Side-chain changes in a nanobody against a Planctomycetota DUF721 domain-containing protein

Target sequence: MNRPSDPPKPRVQSIGSLVGQLISRRGYAQIAATDRFHEAIAAAVGKDLAAEVTVGKLNRGVLKVFAKDSVTIQELTFQKRSIIKQIGKQVPDAKISDIRFAVLTRS

Starting nanobody (VHH): QVQLVETGGGLVQAGGSLRLSCAASGNTSRIHAMGWYRQAPGKQRELVAAIATDGSTKYADSVQGRFTISRDNAKNAVYLQMNSLTPEDTAVYFCNALRASDSGYFDAEIYWGQGTQVTVSS

In silico complex, binder last:
């Protein structure tokens, strides 16, 4: 494994976990799945709401989804079952069981 | 548990106004957003307006400019001023609240009121 010591910051982590590498097949597959998740969300809730969403990691069937504010999370939470159903149609290999939302804390 | 009670619904002529009120009681800590959704007969419940504790708002396109949501954070109450009503606004209006668990939004739940009927006659 050809990795230098990563800095402690989460964002730099993906940068700091890099090359030859990255861009390993596993990292590439996760990037491609992220795009498919985002497309499924847009299909379920519309492009305007999906534009305020950032797809996070899938872990043990639970997809993390970040949104800009609490009112966006409220609408996403209301539509959660529809989003899960749409992901099941478009990304069945993900075997998604749940989505958890958080506000994206960025300035 | 959070209980939500809506008031202010009723019958109004097209072009008229109504003001809806909703008060939350029970375990109201960590309510991060409140809002109004509506459901017309045979249709799915849809967003009308929502407001977060930081003042951020979201409106459905169909009500933008006619409806105004406001909130009293100290009372955990939300209000919807509805102006220039049309028959297409006829629906049951539901108040809701988004409450986060102790661990943040990842386990947030939506609580719903019983709904109040708004009927706009032509």
């Amino acid at each position: 494994m050809n990795r230098p010591s990563d800095p402690p910051k989460p964002r730099v982590q993906s940068i700091g976990s890099l090359v030859g590498q990255l861009i390993s097949r596993r990292g590439y597959a996760q990037i491609a799945a992220t795009d498919r998740f985002h497309e499924a969300i847009a299909a379920a809730v519309g492009k305007d709401l999906a534009a305020e969403v950032t797809v996070g990691k899938l872990n043990r069937g639970v997809l993390k989804v970040f949104a800009k504010d609490s009112v966006t999370i409220q609408e996403l939470t209301f539509q959660k079952r529809s989003i899960i159903k749409q992901i099941g149609k478009q990304v069945p290999d993900a075997k998604i069981s749940d989505i958890r939302f958080a506000v994206l804390t960025r300035s | 548990q959070v209980q939500l009670v809506e008031t202010g619904g009723g019958l109004v002529q097209a072009g008229g106004s109504l003001r809806l009120s909703c008060a939350a009681s029970g375990n109201t800590s960590r309510i991060h957003a409140m809002g109004w959704y509506r459901q017309a007969p045979g249709k799915q419940r849809e967003l009308v307006a929502a407001i977060a504790t930081d003042g951020s708002t979201k409106y459905a396109d169909s009500v933008q400019g006619r409806f105004t949501i406001s909130r009293d954070n100290a009372k955990n109450a939300v209000y919807l001023q509805m102006n220039s009503l049309t028959p297409e606004d006829t629906a049951v209006y539901f108040c809701n609240a988004l409450r986060a668990s102790d661990s943040g939004y990842f386990d947030a739940e939506i609580y719903w009121g019983q709904g109040t009927q708004v009927t706009v006659s032509s």

The site combines a helical surface, including target Ser70 to Phe78, with strand residues Lys64 and Arg100 to Val103. The nanobody's CDR1 and CDR2 sit around target Val71, its framework covers Glu75 and Phe78, and CDR3 spans helix and strand. Numbering is sequential along each chain, not Kabat or IMGT.

All structures and outcomes here are computed from modelled interfaces, not measured. Every change is in the nanobody, and each mutant is compared with the parent, meaning the best design so far.

1. Predicted engagement of the target by p.Ile51Thr/p.Ala52Thr/p.Phe106Leu/p.Ile110Pro wanes sharply. The model cannot place this mutant reliably. In the parent, Phe106 lies along the target strand and Ile110 covers target Gln74, Thr77 and Phe78, while the two CDR2 positions only graze Val71. Proline may distort CDR3, but no single change can be blamed.

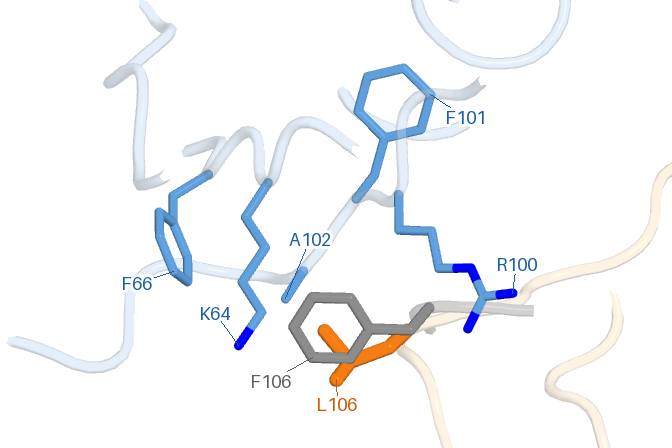
Mutant p.Phe106Leu overlaid on the parent's pose near target Lys64, Arg100 and Phe101, with the old side chain gray, the new one orange and target residues blue. In every panel, a dashed line is a polar contact in that particular model; the text goes by what most predictions agree on, which may be fewer bonds.

2. I'd call p.Ile110Leu a predicted winner for binding the target. This CDR3 position still covers target Gln74, Thr77 and Phe78, and framework Tyr37 actually loses its packing against target Glu75. The contacts don't explain the gain, though leucine's branching may fit the helix better. This mutant becomes the parent.

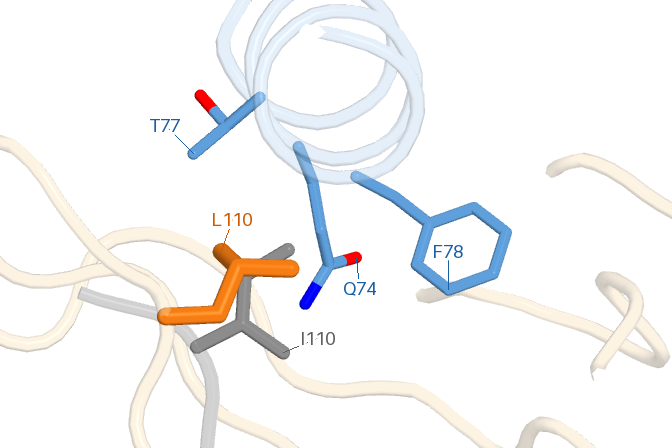
The p.Ile110Leu change beside target Gln74, Thr77 and Phe78.

3. For p.Gly104Glu/p.Phe106Tyr/p.Ala108Ser/p.Leu110Phe, predicted affinity relative to the parent falls. Glu104 gains a salt bridge to target Lys64, and Phe110 keeps leucine's partners. However, Tyr106 loses a backbone hydrogen bond to target Arg100, and Ser108 loses one to Lys80. Those CDR3 losses may outweigh the new charge pair.

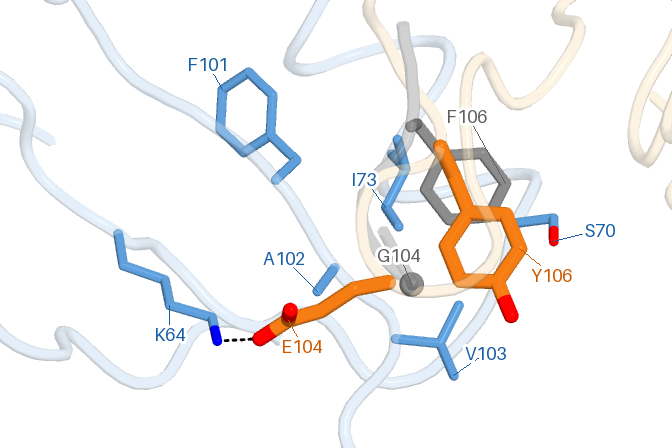
The p.Phe106Tyr and p.Gly104Glu changes near target Lys64, Ile73, Phe101 and Val103.

4. Modelled engagement by p.Leu110Met drops steeply. Methionine still reaches target Thr77 and Phe78 but lets go of Gln74. That is a small difference for so large an effect. I suspect a branched side chain fills this spot better than a flexible, linear one.

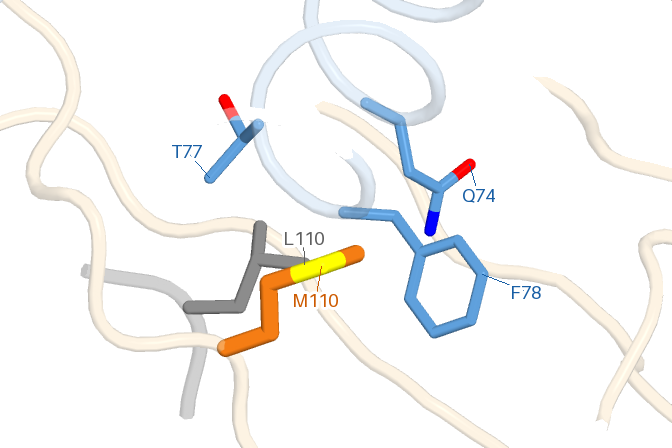
The p.Leu110Met change beside target Gln74, Thr77 and Phe78.

5. I'd call p.Gly104Glu neutral for predicted binding. Glycine only brushes target Ala102, whereas glutamate forms a salt bridge with Lys64. Exposed charge pairs often gain little once the cost of shedding water is paid, which may apply here. The parent stays.

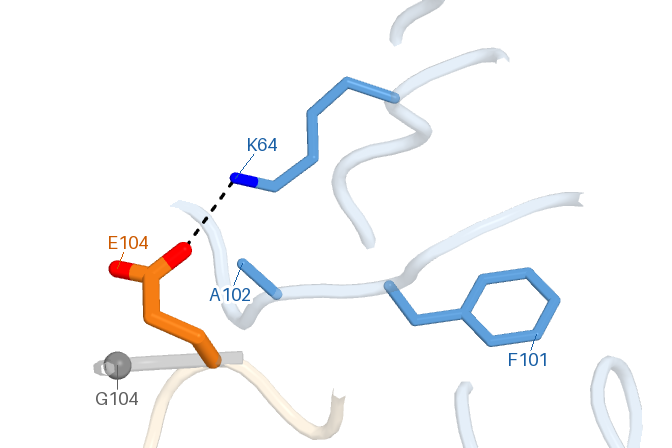
The p.Gly104Glu change near target Lys64, Phe101 and Ala102.

6. For p.Ala52Pro, computed affinity falls below the parent's. Alanine sits lightly against target Ser70 and Val71, and proline presses more firmly on Val71. The added contact doesn't account for a loss, so perhaps the ring strains the CDR2 backbone.

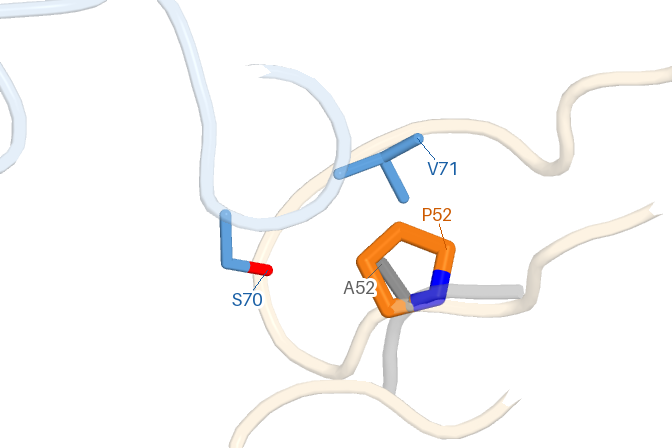
The p.Ala52Pro change beside target Ser70 and Val71.

7. Predicted engagement by p.Ala108Met persists essentially unchanged. The backbone hydrogen bond to target Lys80 gives way to hydrophobic contact with Ile73, and neighbouring nanobody Asp107 gains a salt bridge to target Arg100. It looks like an even trade, and the change is not kept.

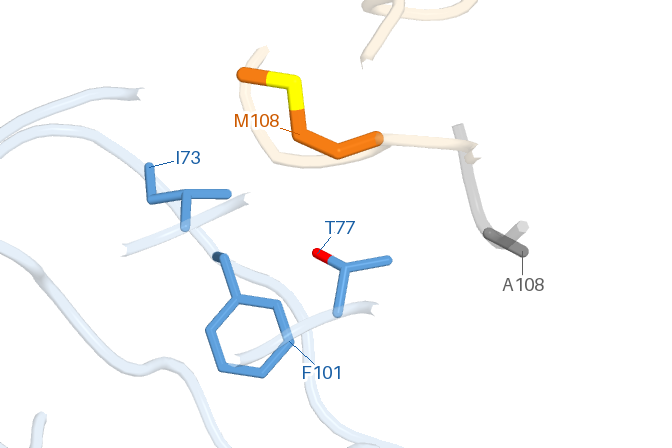
The p.Ala108Met change near target Ile73, Thr77 and Phe101, with the old binder overlaid on the new pose.

8. I'd call p.Ser56Pro/p.Tyr105Asn/p.Phe106Ser/p.Leu110Phe a heavy loser for predicted binding. In the parent, Tyr105 lies across target Lys64 and Arg100 to Ala102, while Phe106 covers Ile73, Ala102 and Val103 and pairs its backbone with Phe101. Their small polar replacements hardly reach the strand, and the pairing goes. That probably outweighs Pro56's new contact with target Asp69; Phe110 keeps the same partners.

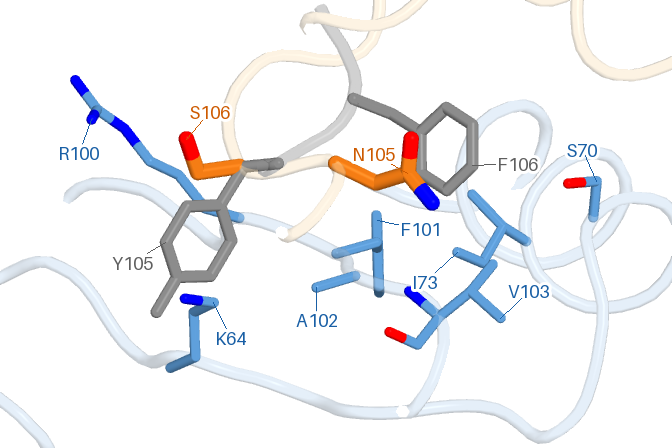
The p.Tyr105Asn and p.Phe106Ser changes near target Lys64, Ile73 and Arg100 to Val103.

9. For p.His32Thr/p.Gly35Ser/p.Ser56Met/p.Tyr105Asp, predicted affinity goes down. In CDR1, Thr32 still hydrogen-bonds to target Ser70 and Ser35 adds a bond to Gln74, while Met56 in CDR2 reaches Asp69. Target Glu75 swaps its hydrogen bond with nanobody Tyr37 for a salt bridge with Lys58. Asp105 gives up most of the tyrosine's coverage of the strand, which is my main suspect.

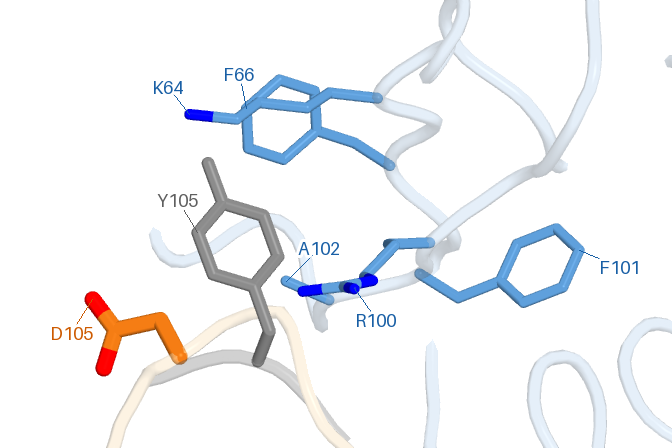
The p.Tyr105Asp change near target Lys64, Arg100, Phe101 and Ala102.

10. Computed engagement by p.Ser56Ile/p.Ser101Glu/p.Gly104Glu/p.Phe106Leu intensifies. Ile56 rests against target Asp69, where serine only grazed Val71. Leu106 nestles among target Ser70, Ile73 and Val103, losing the bond to Arg100 but keeping the backbone pairing with Phe101. Glu104 bridges to target Lys64, and Glu101 makes no lasting contact. Nanobody Asp107 also gains target Thr77 and a salt bridge to Lys80, and Tyr37 regains its packing against Glu75. Glu104 was neutral alone, so the benefit probably needs the other changes. All four carry forward in the new parent.

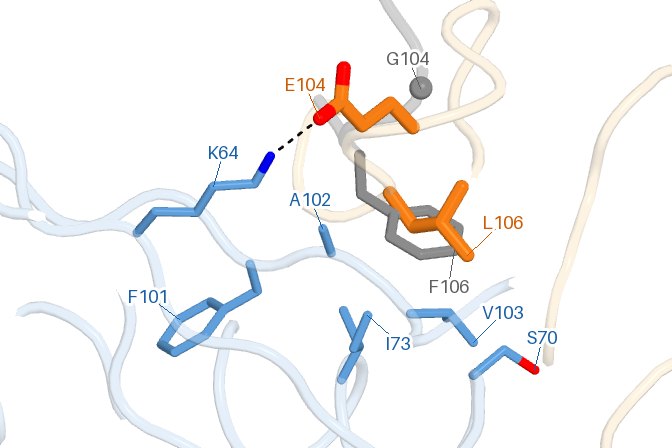
The p.Phe106Leu and p.Gly104Glu changes near target Lys64, Ser70, Ile73 and Val103.

11. I'd call p.Ala50Ile/p.Asn96Ser/p.Asp107Ser/p.Leu110Phe a big loser in the binding prediction. Asp107 forms salt bridges with target Lys80 and Arg100 and bonds to the Phe101 backbone; serine merely leans on Arg100. Ser96 keeps the hydrogen bond to target Gln74, and Ile50 and Phe110 touch more of the helix. Yet nanobody His32 and Tyr37 lose their bonds to target Ser70 and Glu75. Lost charge pairing and crowding could both contribute.

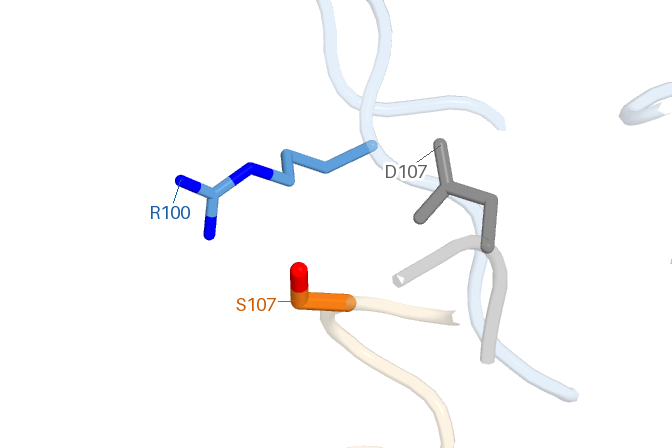
The p.Asp107Ser change beside target Arg100, with the old binder overlaid on the new pose.

12. For p.Met34Thr/p.Gly35Gln/p.Leu98Ser/p.Glu104His, predicted affinity falls a long way. No dependable binding pose emerges. In the parent, Leu98 covers target Ile73 and Gln74, Glu104 pairs with Lys64, and Met34 and Gly35 skim Gln74. Removing that leucine and charge while enlarging a glycine could upset the fit, but the causes can't be separated.

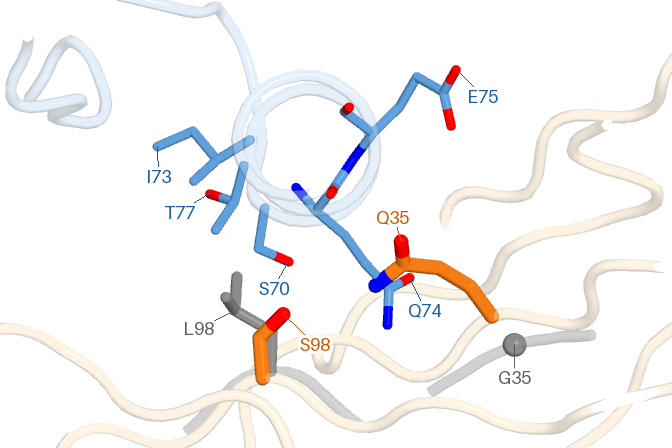
Mutant p.Leu98Ser and p.Gly35Gln overlaid on the parent's pose near target Ile73, Gln74 and Glu75.

13. Modelled engagement by p.Ile51Leu holds about steady. Either side chain makes only glancing contact with target Val71, so this conservative CDR2 swap seems to leave the interface alone. The parent is retained.

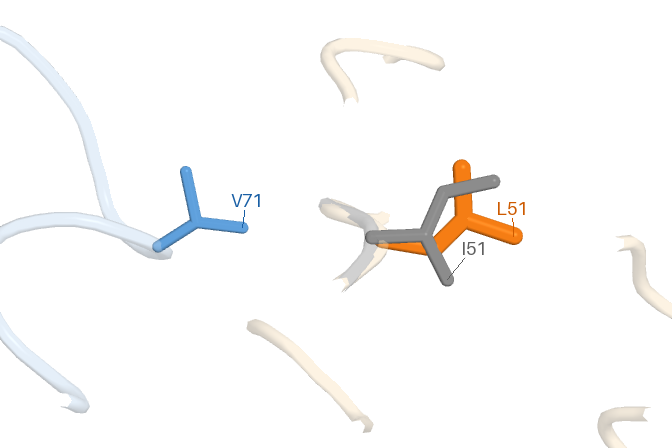
The p.Ile51Leu change beside target Val71.

14. I'd call p.Ala33Pro/p.Lys58Tyr/p.Asn96Val/p.Leu98Met a predicted loser by a wide margin. Pro33 and Met98 keep their partners, but Tyr58 loses the salt bridge to target Glu52 and most contact with Val71 and Thr72. Valine's side chain cannot replace Asn96's hydrogen bond to target Gln74. Nanobody His32 also releases target Ser70, and Tyr105 slips off Lys64 and Arg100. The missing polar anchors are a plausible cause.

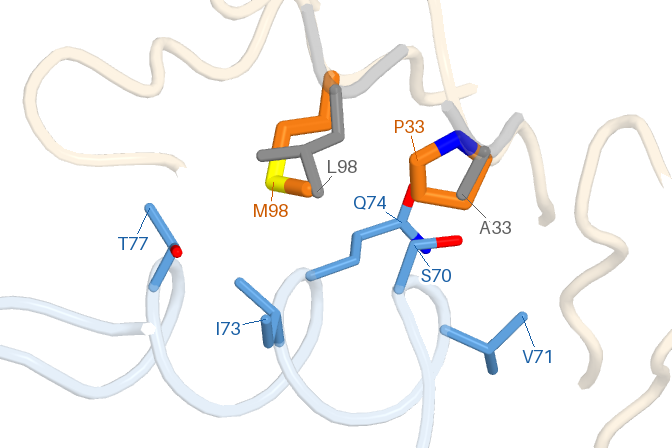
The p.Leu98Met and p.Ala33Pro changes near target Ser70, Val71, Ile73 and Gln74.

15. For p.Ala50Lys/p.Ile51Ala/p.Tyr105Asn/p.Asp107Pro, computed affinity drops far below the parent's. The model finds no convincing placement. The changes put a long, charged side chain where alanine met hydrophobic target Val71 and shrink its CDR2 neighbour. They also remove the ring and acid that gripped the target strand. Any of these might contribute.

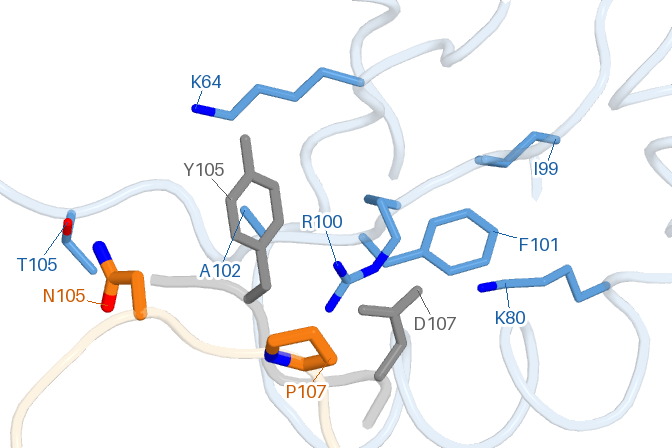
Mutant p.Asp107Pro and p.Tyr105Asn overlaid on the parent's pose near target Lys64, Lys80, Arg100 and Phe101.

16. Predicted engagement by p.Ala52Ser/p.Ala97Gln/p.Leu98Gly/p.Tyr105Phe weakens greatly. Ser52 and Gln97 remain marginal contacts, and Phe105 keeps target Lys64 and Arg100 but loses Ala102. Gly98 abandons leucine's packing against target Ile73 and Gln74, probably leaving a gap, and Tyr37 loses packing against Glu75. A new salt bridge from nanobody Glu101 to target Arg100 doesn't compensate.

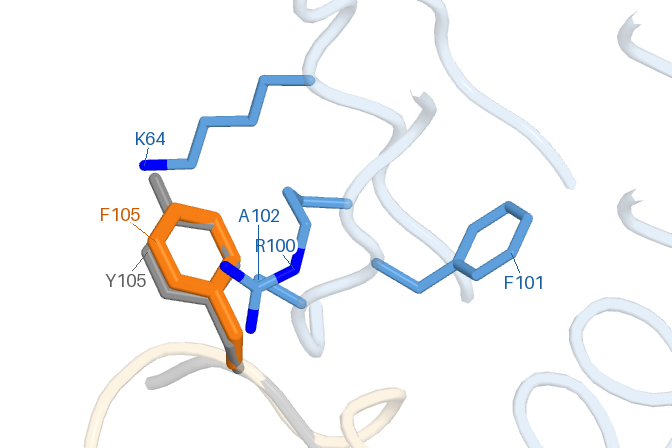
The p.Tyr105Phe change near target Lys64, Arg100, Phe101 and Ala102.

The best design overall is mutant 10, carrying p.Ser56Ile/p.Ser101Glu/p.Gly104Glu/p.Phe106Leu/p.Ile110Leu. It is predicted to bind far better than the start, with a confidently modelled interface.

Final nanobody: QVQLVETGGGLVQAGGSLRLSCAASGNTSRIHAMGWYRQAPGKQRELVAAIATDGITKYADSVQGRFTISRDNAKNAVYLQMNSLTPEDTAVYFCNALRAEDSEYLDAELYWGQGTQVTVSS

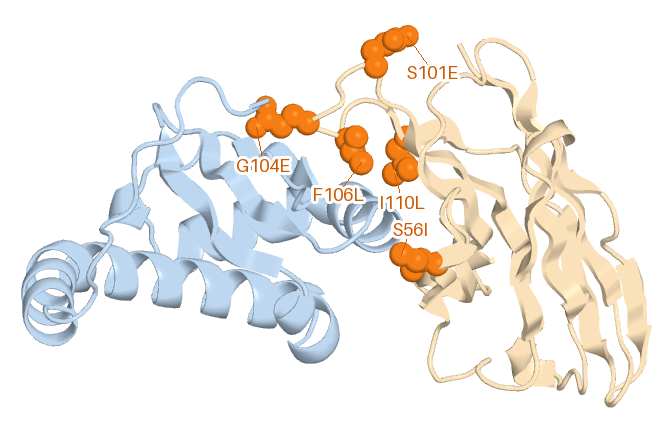
The whole final complex, with the target pale blue, the nanobody pale orange and side chains that differ from the start as orange spheres.

So what does this target want? On the helix, the predictions favor hydrophobic cover. The clearest case is leucine at nanobody position 110, over target Thr77 and Phe78, where it beats isoleucine and methionine. The best model also has Leu98 on target Ile73 and Gln74, Tyr37, Arg45 and Trp112 around Phe78, and small alanines at 33 and 50 against Val71.

Along the strand, they favor an aromatic ring at nanobody position 105, a hydrophobic residue at 106 with its backbone paired to target Phe101, and Asp107 between target Lys80 and Arg100. Keep the other polar anchors too: nanobody Lys58 to target Glu52, Asn96 to Gln74, and Tyr37 to Glu75. Ile56, Glu101, Glu104 and Leu106 are favored as a set, with no individual credit established.

The predictions argue against Met110 and Pro52 directly. Evidence from combined changes also disfavors shrinking positions 98, 105 or 106, removing the charge at 58 or 107, and adding bulk at 50. An extra contact or salt bridge does not by itself guarantee better predicted binding.